# Fitting a minibinder to UmuD

The starting design is a 64-residue minibinder that rests a helix and two strands against UmuD, an SOS mutagenesis protein from Komagataeibacter.

Target sequence: MSGAYAGDRTTGFASPASDSTEGPIDLSEALDLHRPNRYPVRVVGDALAARGILHGDILIVDTAARPQSGCVVVARWQDQTIVCEITRQRGAWWLRSGKGQDAQMHPLDPAHDSEVWAVVAALVRMKI

Starting binder: GIVVRVPQGTPPFEAMALVRRFARERGLEIEPVLEVDEETRRAEPIVYYRDGGELRPLTILYEN

In silico complex, binder last:
């Protein structure tokens, strides 16, 4: 599709990363998959459905991203890997696991044997 | 089965990246997944490979 920017977008020149900001959609570029820290993984199970992540979805996880409050993260806690939200409360970071009234809060710090391994940066759903 | 050896202490998603490189070099079809338990929220990063028509879990062995 040639959109409203017939002049300045990708015009057939082979300029690697920077020329695709306004050109045709390149999913590898849009999902930043050239970075060594970004990994597509498929979700199995419905544990994350309340957060809008469904069985069969593809997550792009980023092991170098700095988490922000409200992000979904993959974290180590008590020698386990968990998928949870991260939140900032009163100057401290917390891992929030669970739904609604049953949510559990775990401190994010080295003294509690917890750390973020990756941030979920994007979601791809092939079938709606 | 297929075993991929990685250095002890390799973080899980970095280990998955090493497996992806291993598979690419050999033409092995793989599917990385994140299995999440609904009750515990525990997640297991697993790489499956295709053997004939079936997906089988690939073993990641951590070694010094």
């Amino acid at each position: 599709m040639s959109g409203a920017y017939a002049g300045d977008r990708t015009t057939g020149f082979a300029s690697p990363a920077s020329d695709s900001t306004e050109g045709p959609i390149d999913l590898s570029e849009a999902l930043d998959l050239h970075r060594p820290n970004r990994y597509p993984v498929r979700v199995v199970g419905d544990a994350l459905a309340a957060r809008g992540i469904l069985h069969g979805d593809i997550l792009i996880v980023d092991t170098a991203a700095r988490p922000q409050s409200g992000c979904v993260v993959v974290a180590r806690w008590q020698d386990q890997t968990i998928v949870c939200e991260i939140t900032r409360q009163r100057g401290a970071w917390w891992l929030r696991s669970g739904k609604g009234q049953d949510a559990q809060m775990h401190p994010l710090d080295p003294a509690h044997d917890s750390e973020v391994w990756a941030v979920v940066a994007a979601l791809v759903r092939m079938k709606i | 089965g297929i075993v991929v050896r990685v250095p002890q202490g390799t973080p899980p998603f970095e280990a998955m990246a090493l497996v992806r490189r291993f598979a690419r070099e050999r033409g092995l079809e793989i599917e990385p997944v994140l299995e999440v338990d609904e009750e515990t929220r525990r997640a297991e990063p697993i790489v499956y490979y295709r053997d004939g028509g079936e997906l089988r879990p690939l073993t990641i062995l951590y070694e010094n």

Every structure and outcome here is computed, with nothing measured in a lab.

The binder's second strand pairs with the target backbone at Arg42 and Val44, and its third strand does so at Thr81 and Val83. From the helix, binder Phe13 reaches into a hydrophobic patch formed by target Tyr39, Val61, Thr63, Val74 and Ala118. Each candidate carries one edit to the current lead, the best design so far.

## The pairing strands and the helix

With A43N, is binding tightened or loosened? Loosened, according to the prediction. Binder Ala43 lies against target Thr81 and shares a backbone hydrogen bond with it. With asparagine, the binder cannot be placed reliably, perhaps because a larger, polar side chain fits poorly where the strands meet.

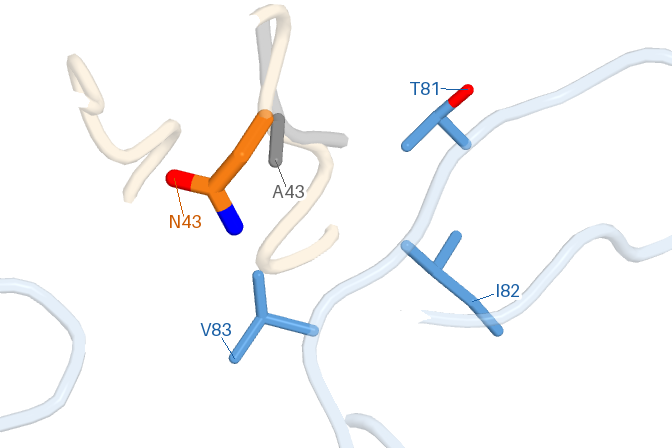
A43N beside target Thr81, Ile82 and Val83, with the old side chain gray, the new one orange and target residues blue. The close-ups each come from a single predicted structure, whose polar contacts are dashed; the text goes by what most predictions agree on, which may be fewer bonds.

Does P32R compromise recognition of UmuD? Yes, predicted recognition suffers badly. Binder Pro32 makes a backbone hydrogen bond to target Arg42, while the variant has no dependable pose. Proline's ring may hold this strand in a useful shape that a flexible side chain cannot maintain.

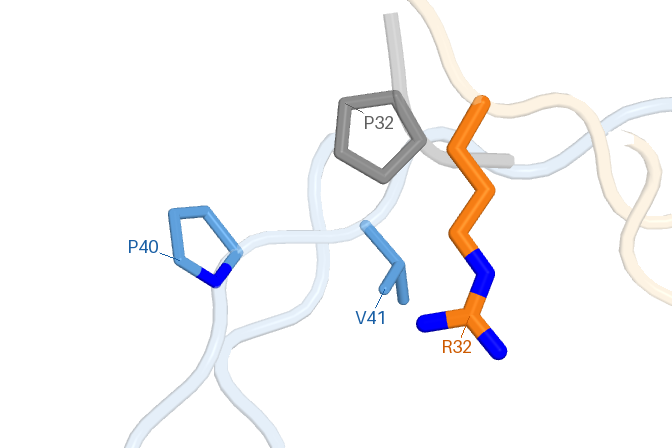
P32R laid onto the earlier pose, near target Pro40 and Val41.

What does F13Y do to binding? It is predicted to impair it. Binder Phe13 nestles in the hydrophobic patch, and adding a hydroxyl leaves the binder's placement uncertain. Burying that polar group without a hydrogen-bond partner is a plausible cost.

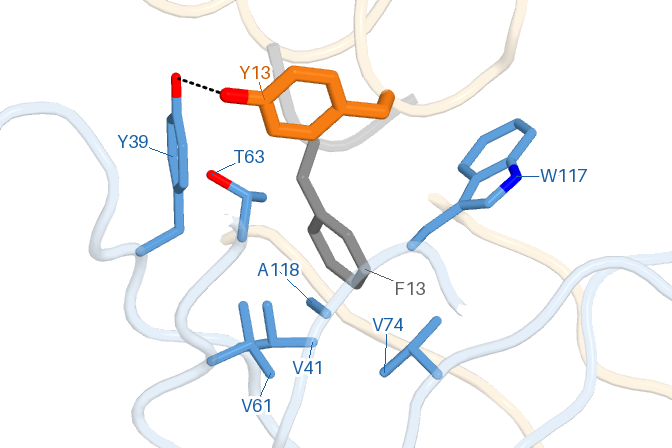
F13Y among target Tyr39, Val41, Val61, Thr63, Val74, Trp117 and Ala118.

What is the consequence of R26N? Predicted binding is enhanced, and this candidate becomes the current lead. Neither residue at this helix position touches the target consistently, so local contacts do not explain the gain. The pose shifts, bringing binder Met16 against target Tyr39 and binder Arg20 to target Arg35 and Pro36. Target Arg42 loses its salt bridge to binder Glu31 and its backbone bond to binder Pro32.

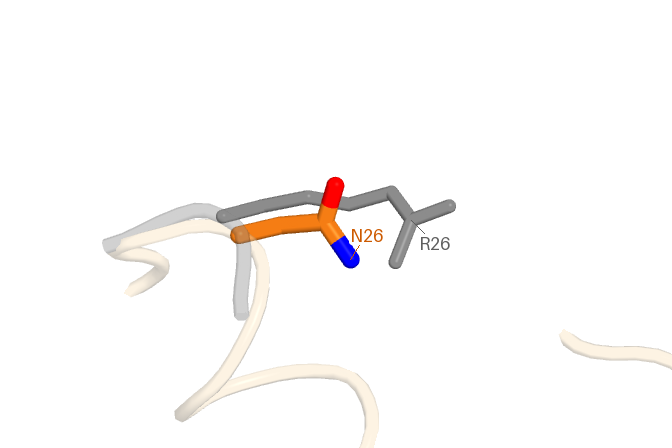
R26N with the old binder laid onto the new pose and no target residue close enough to draw.

Is L34E beneficial, detrimental or neutral? Strongly detrimental, as modelled. Binder Leu34 pairs with the backbone of target Pro40 and Arg42 while leaning on Val41 between them. Glutamate yields no trustworthy pose, probably because it puts a charge against that nonpolar valine.

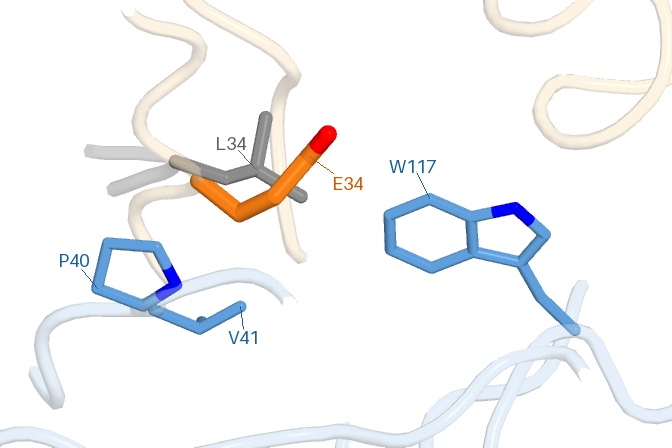
L34E near target Pro40, Val41 and Trp117.

Is F13Y likely to gain or lose affinity now that the lead carries Asn26? It is predicted to lose a great deal. Binder Phe13 now touches target Trp117 along with Tyr39, Val61, Thr63 and Ala118. Tyrosine again leaves the complex unresolved, suggesting that the patch disfavors the hydroxyl in either setting.

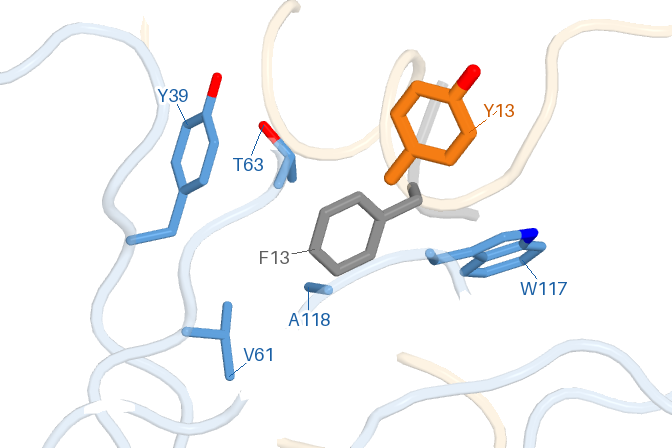
F13Y beside target Tyr39, Val61, Thr63, Trp117 and Ala118.

Does P32Q tighten or loosen binding? It loosens it sharply in the prediction. Binder Pro32 only grazes target Pro40 in the current lead. Glutamine restores the backbone bond to target Arg42, and binder Glu31 regains its salt bridge, but the shifted pose costs binder Arg20 its hold on target Arg35 and Pro36. As with P32R, proline's shape may matter more than its contacts.

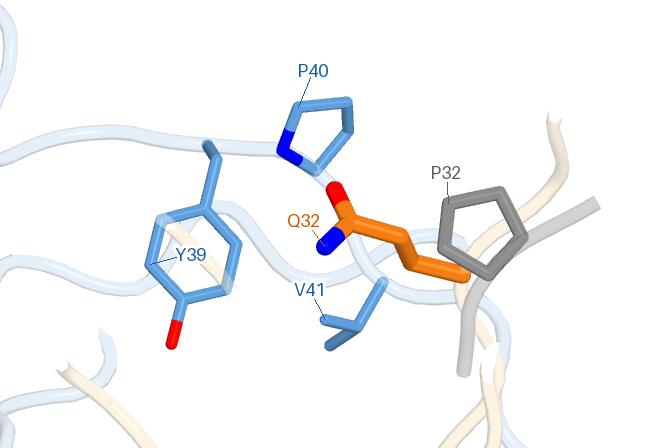
P32Q near target Tyr39, Pro40 and Val41, with the old binder laid onto the new pose.

## The loop between the strands

Does E38S compromise recognition? No, predicted recognition improves, and the edit joins the current lead. Binder Glu38 already hydrogen-bonds to the backbone of target Val44 and Ala47. Serine keeps those links, adds bonds to the backbone of target Val44 and Gly45, and touches target Leu48. Its short reach seems to suit this loop, holding a hydroxyl close to exposed backbone groups.

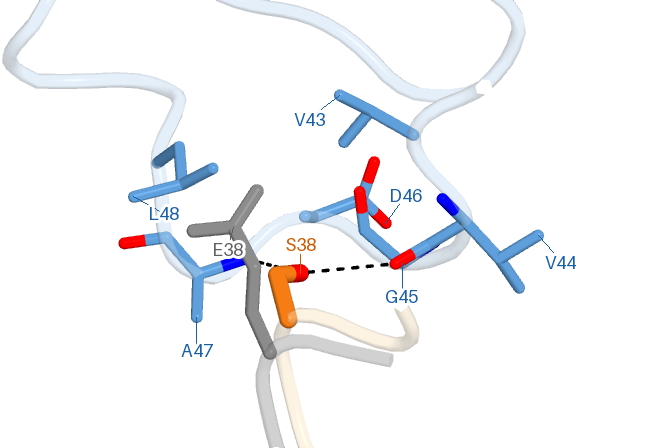
E38S against the target stretch from Val43 to Leu48.

How does E39R affect binding? It enhances modelled binding and is carried forward too. Binder Glu39 bonds to the backbone of target Asp46, but puts two negative charges close together. Arginine forms a salt bridge with that aspartate, plausibly turning repulsion into attraction. Helix contacts also change, with binder Phe13 gaining target Tyr39 and Val41.

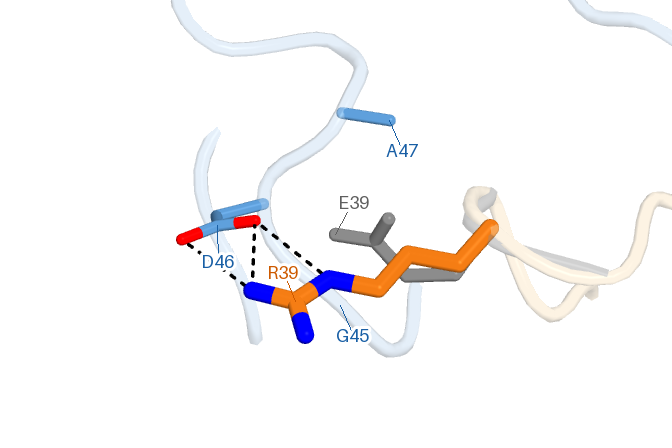
E39R beside target Gly45, Asp46 and Ala47.

## Along the target strand and its adjoining loop

What does M16K mean for binding? Greatly reduced binding is predicted. Binder Met16 rests on target Tyr39, whereas the lysine variant finds no convincing placement. Lysine is similarly long and flexible, so its charged tip is the likely problem on this hydrophobic face.

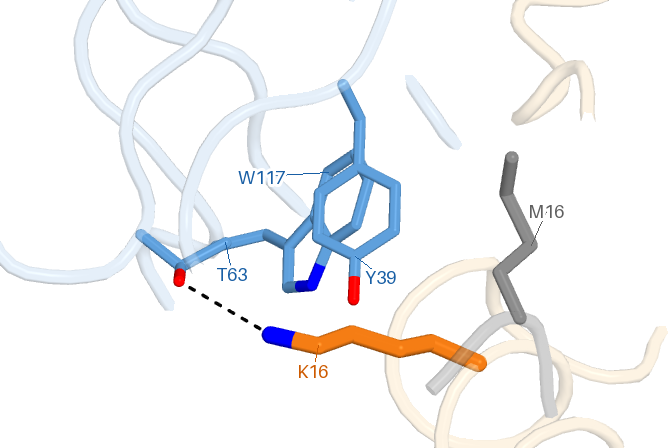
M16K near target Tyr39, Thr63 and Trp117.

Would you call V33E beneficial, detrimental or neutral? Highly detrimental, by the computation. Binder Val33 sits against target Pro40 and Arg42. Glutamate keeps the first contact and turns the second into a salt bridge, while binder Phe13 loses touch with target Val41. The new charge pair may not repay the loss of valine's packing and its preference for strands.

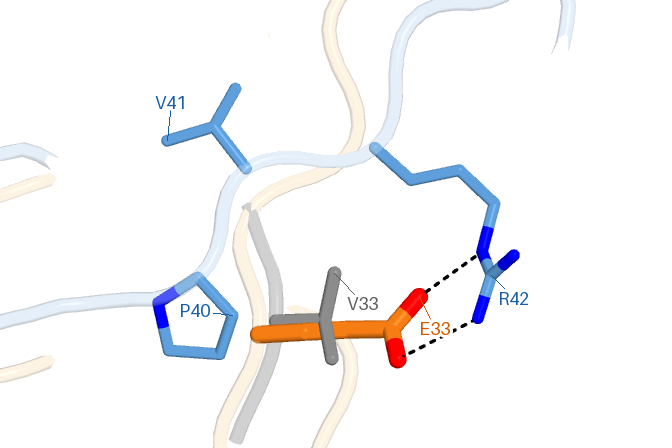
V33E alongside target Pro40, Val41 and Arg42.

Should S38K gain or lose affinity? A large loss is expected. Lysine forms a salt bridge with target Asp46 but gives up binder Ser38's hydrogen bonds to target Val44, Gly45 and Ala47. The binder also shifts, and its Arg20 lets go of the target backbone. A salt bridge appears to be a poor substitute for that close network.

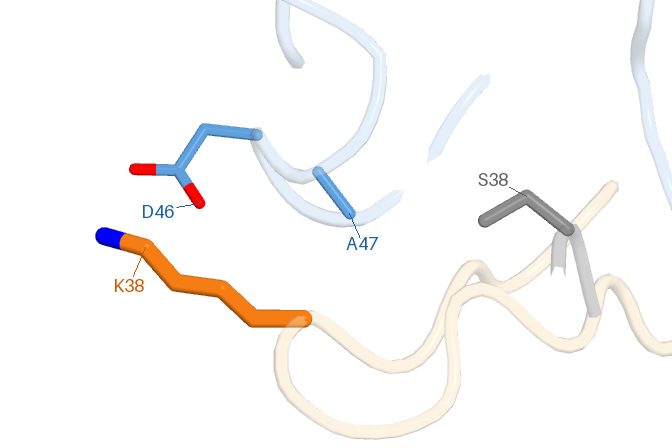
S38K near target Asp46 and Ala47, with the old binder laid onto the new pose.

With S38T, is binding tightened or loosened? Seemingly neither in the prediction, so the current lead keeps serine. Threonine lacks the bond to target Gly45, but retains those to Val44 and Ala47 and the packing against Ala47 and Leu48. The small hydroxyl-bearing side chain they have in common is probably what counts.

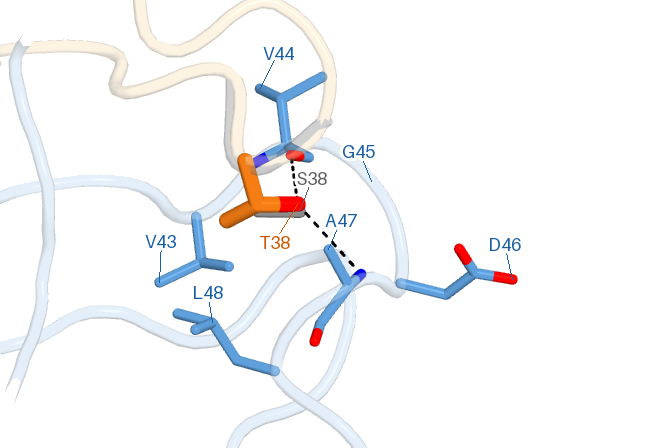
S38T against the target stretch from Val43 to Leu48.

## The helix face and the third strand

Does R20F compromise recognition? Yes, severely, as modelled. Binder Arg20 lies against target Tyr39 and hydrogen-bonds to the backbone of target Pro36 and Arg38. Phenylalanine preserves the tyrosine contact but cannot donate those bonds. The pose moves and binder Pro12 leaves target Trp117, suggesting that arginine helps hold the helix in place.

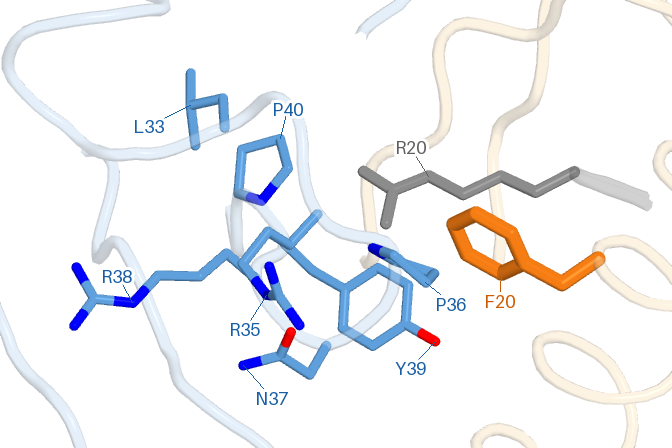
R20F near target Pro36, Arg38, Tyr39 and their neighbors.

What does M16W do to binding? It greatly impairs predicted binding. Where binder Met16 touches target Tyr39, tryptophan meets target Val41 in a shifted pose, and binder Phe13 loses contact with both. The bulky ring may push the helix out of position, so being hydrophobic seems insufficient here.

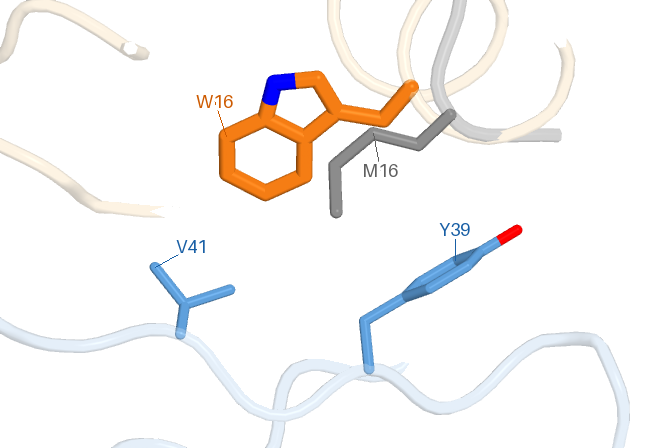
M16W beside target Tyr39 and Val41.

What is the binding consequence of A43H? A steep predicted reduction. Binder Ala43 still rests against target Thr81, and histidine leaves no reliable pose to inspect. Together with A43N, this suggests that there is little room beyond a methyl group.

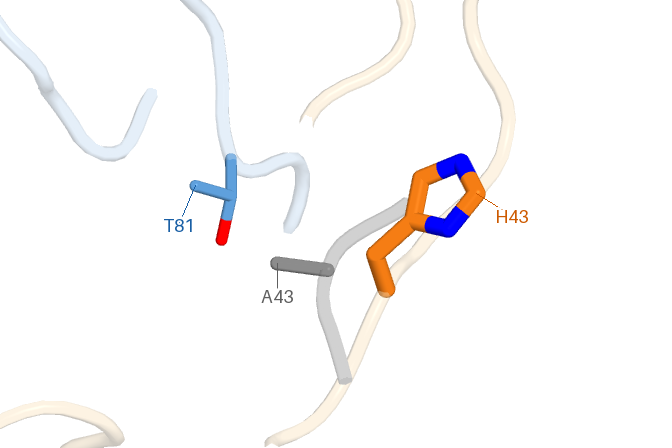
A43H next to target Thr81.

## The whole interface

The best design is R26N+E38S+E39R. Its predicted binding is far better than the starting design's, and its interface is modelled with confidence.

Final binder: GIVVRVPQGTPPFEAMALVRRFARENGLEIEPVLEVDSRTRRAEPIVYYRDGGELRPLTILYEN

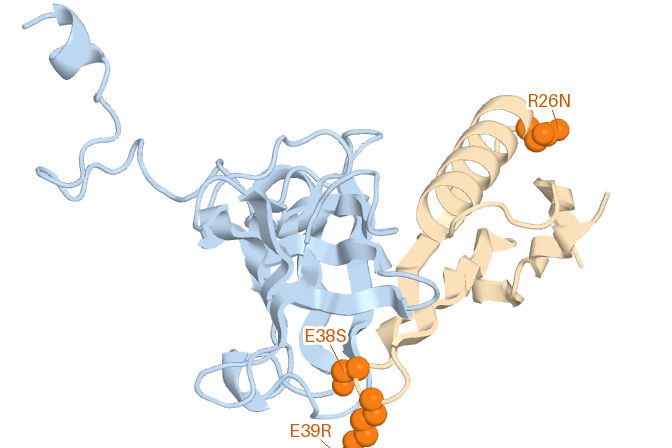
The final complex, with the target pale blue, the binder pale orange and side chains that differ from the start as orange spheres.

The predictions favor a binder that pairs a strand with target Pro40, Arg42 and Val44 and covers the neighboring hydrophobic patch with a helix. On the binder's strand, that means nonpolar Val33 and Leu34, preceded by Pro32. On its helix, it means Phe13 without a hydroxyl, a slender, uncharged Met16, and Arg20 to reach the target backbone. Binder Asn26 is favored too, apparently indirectly.

In the binder's loop, the predictions prefer serine or threonine at position 38 for bonding to the target backbone, and arginine at 39 opposite target Asp46. They disfavor larger residues at binder positions 16 and 43, and charges in place of nonpolar packing. A new salt bridge alone is no guarantee: here it helps when it replaces a like-charge pairing, while candidates that gain one at the expense of packing or hydrogen bonds fare worse.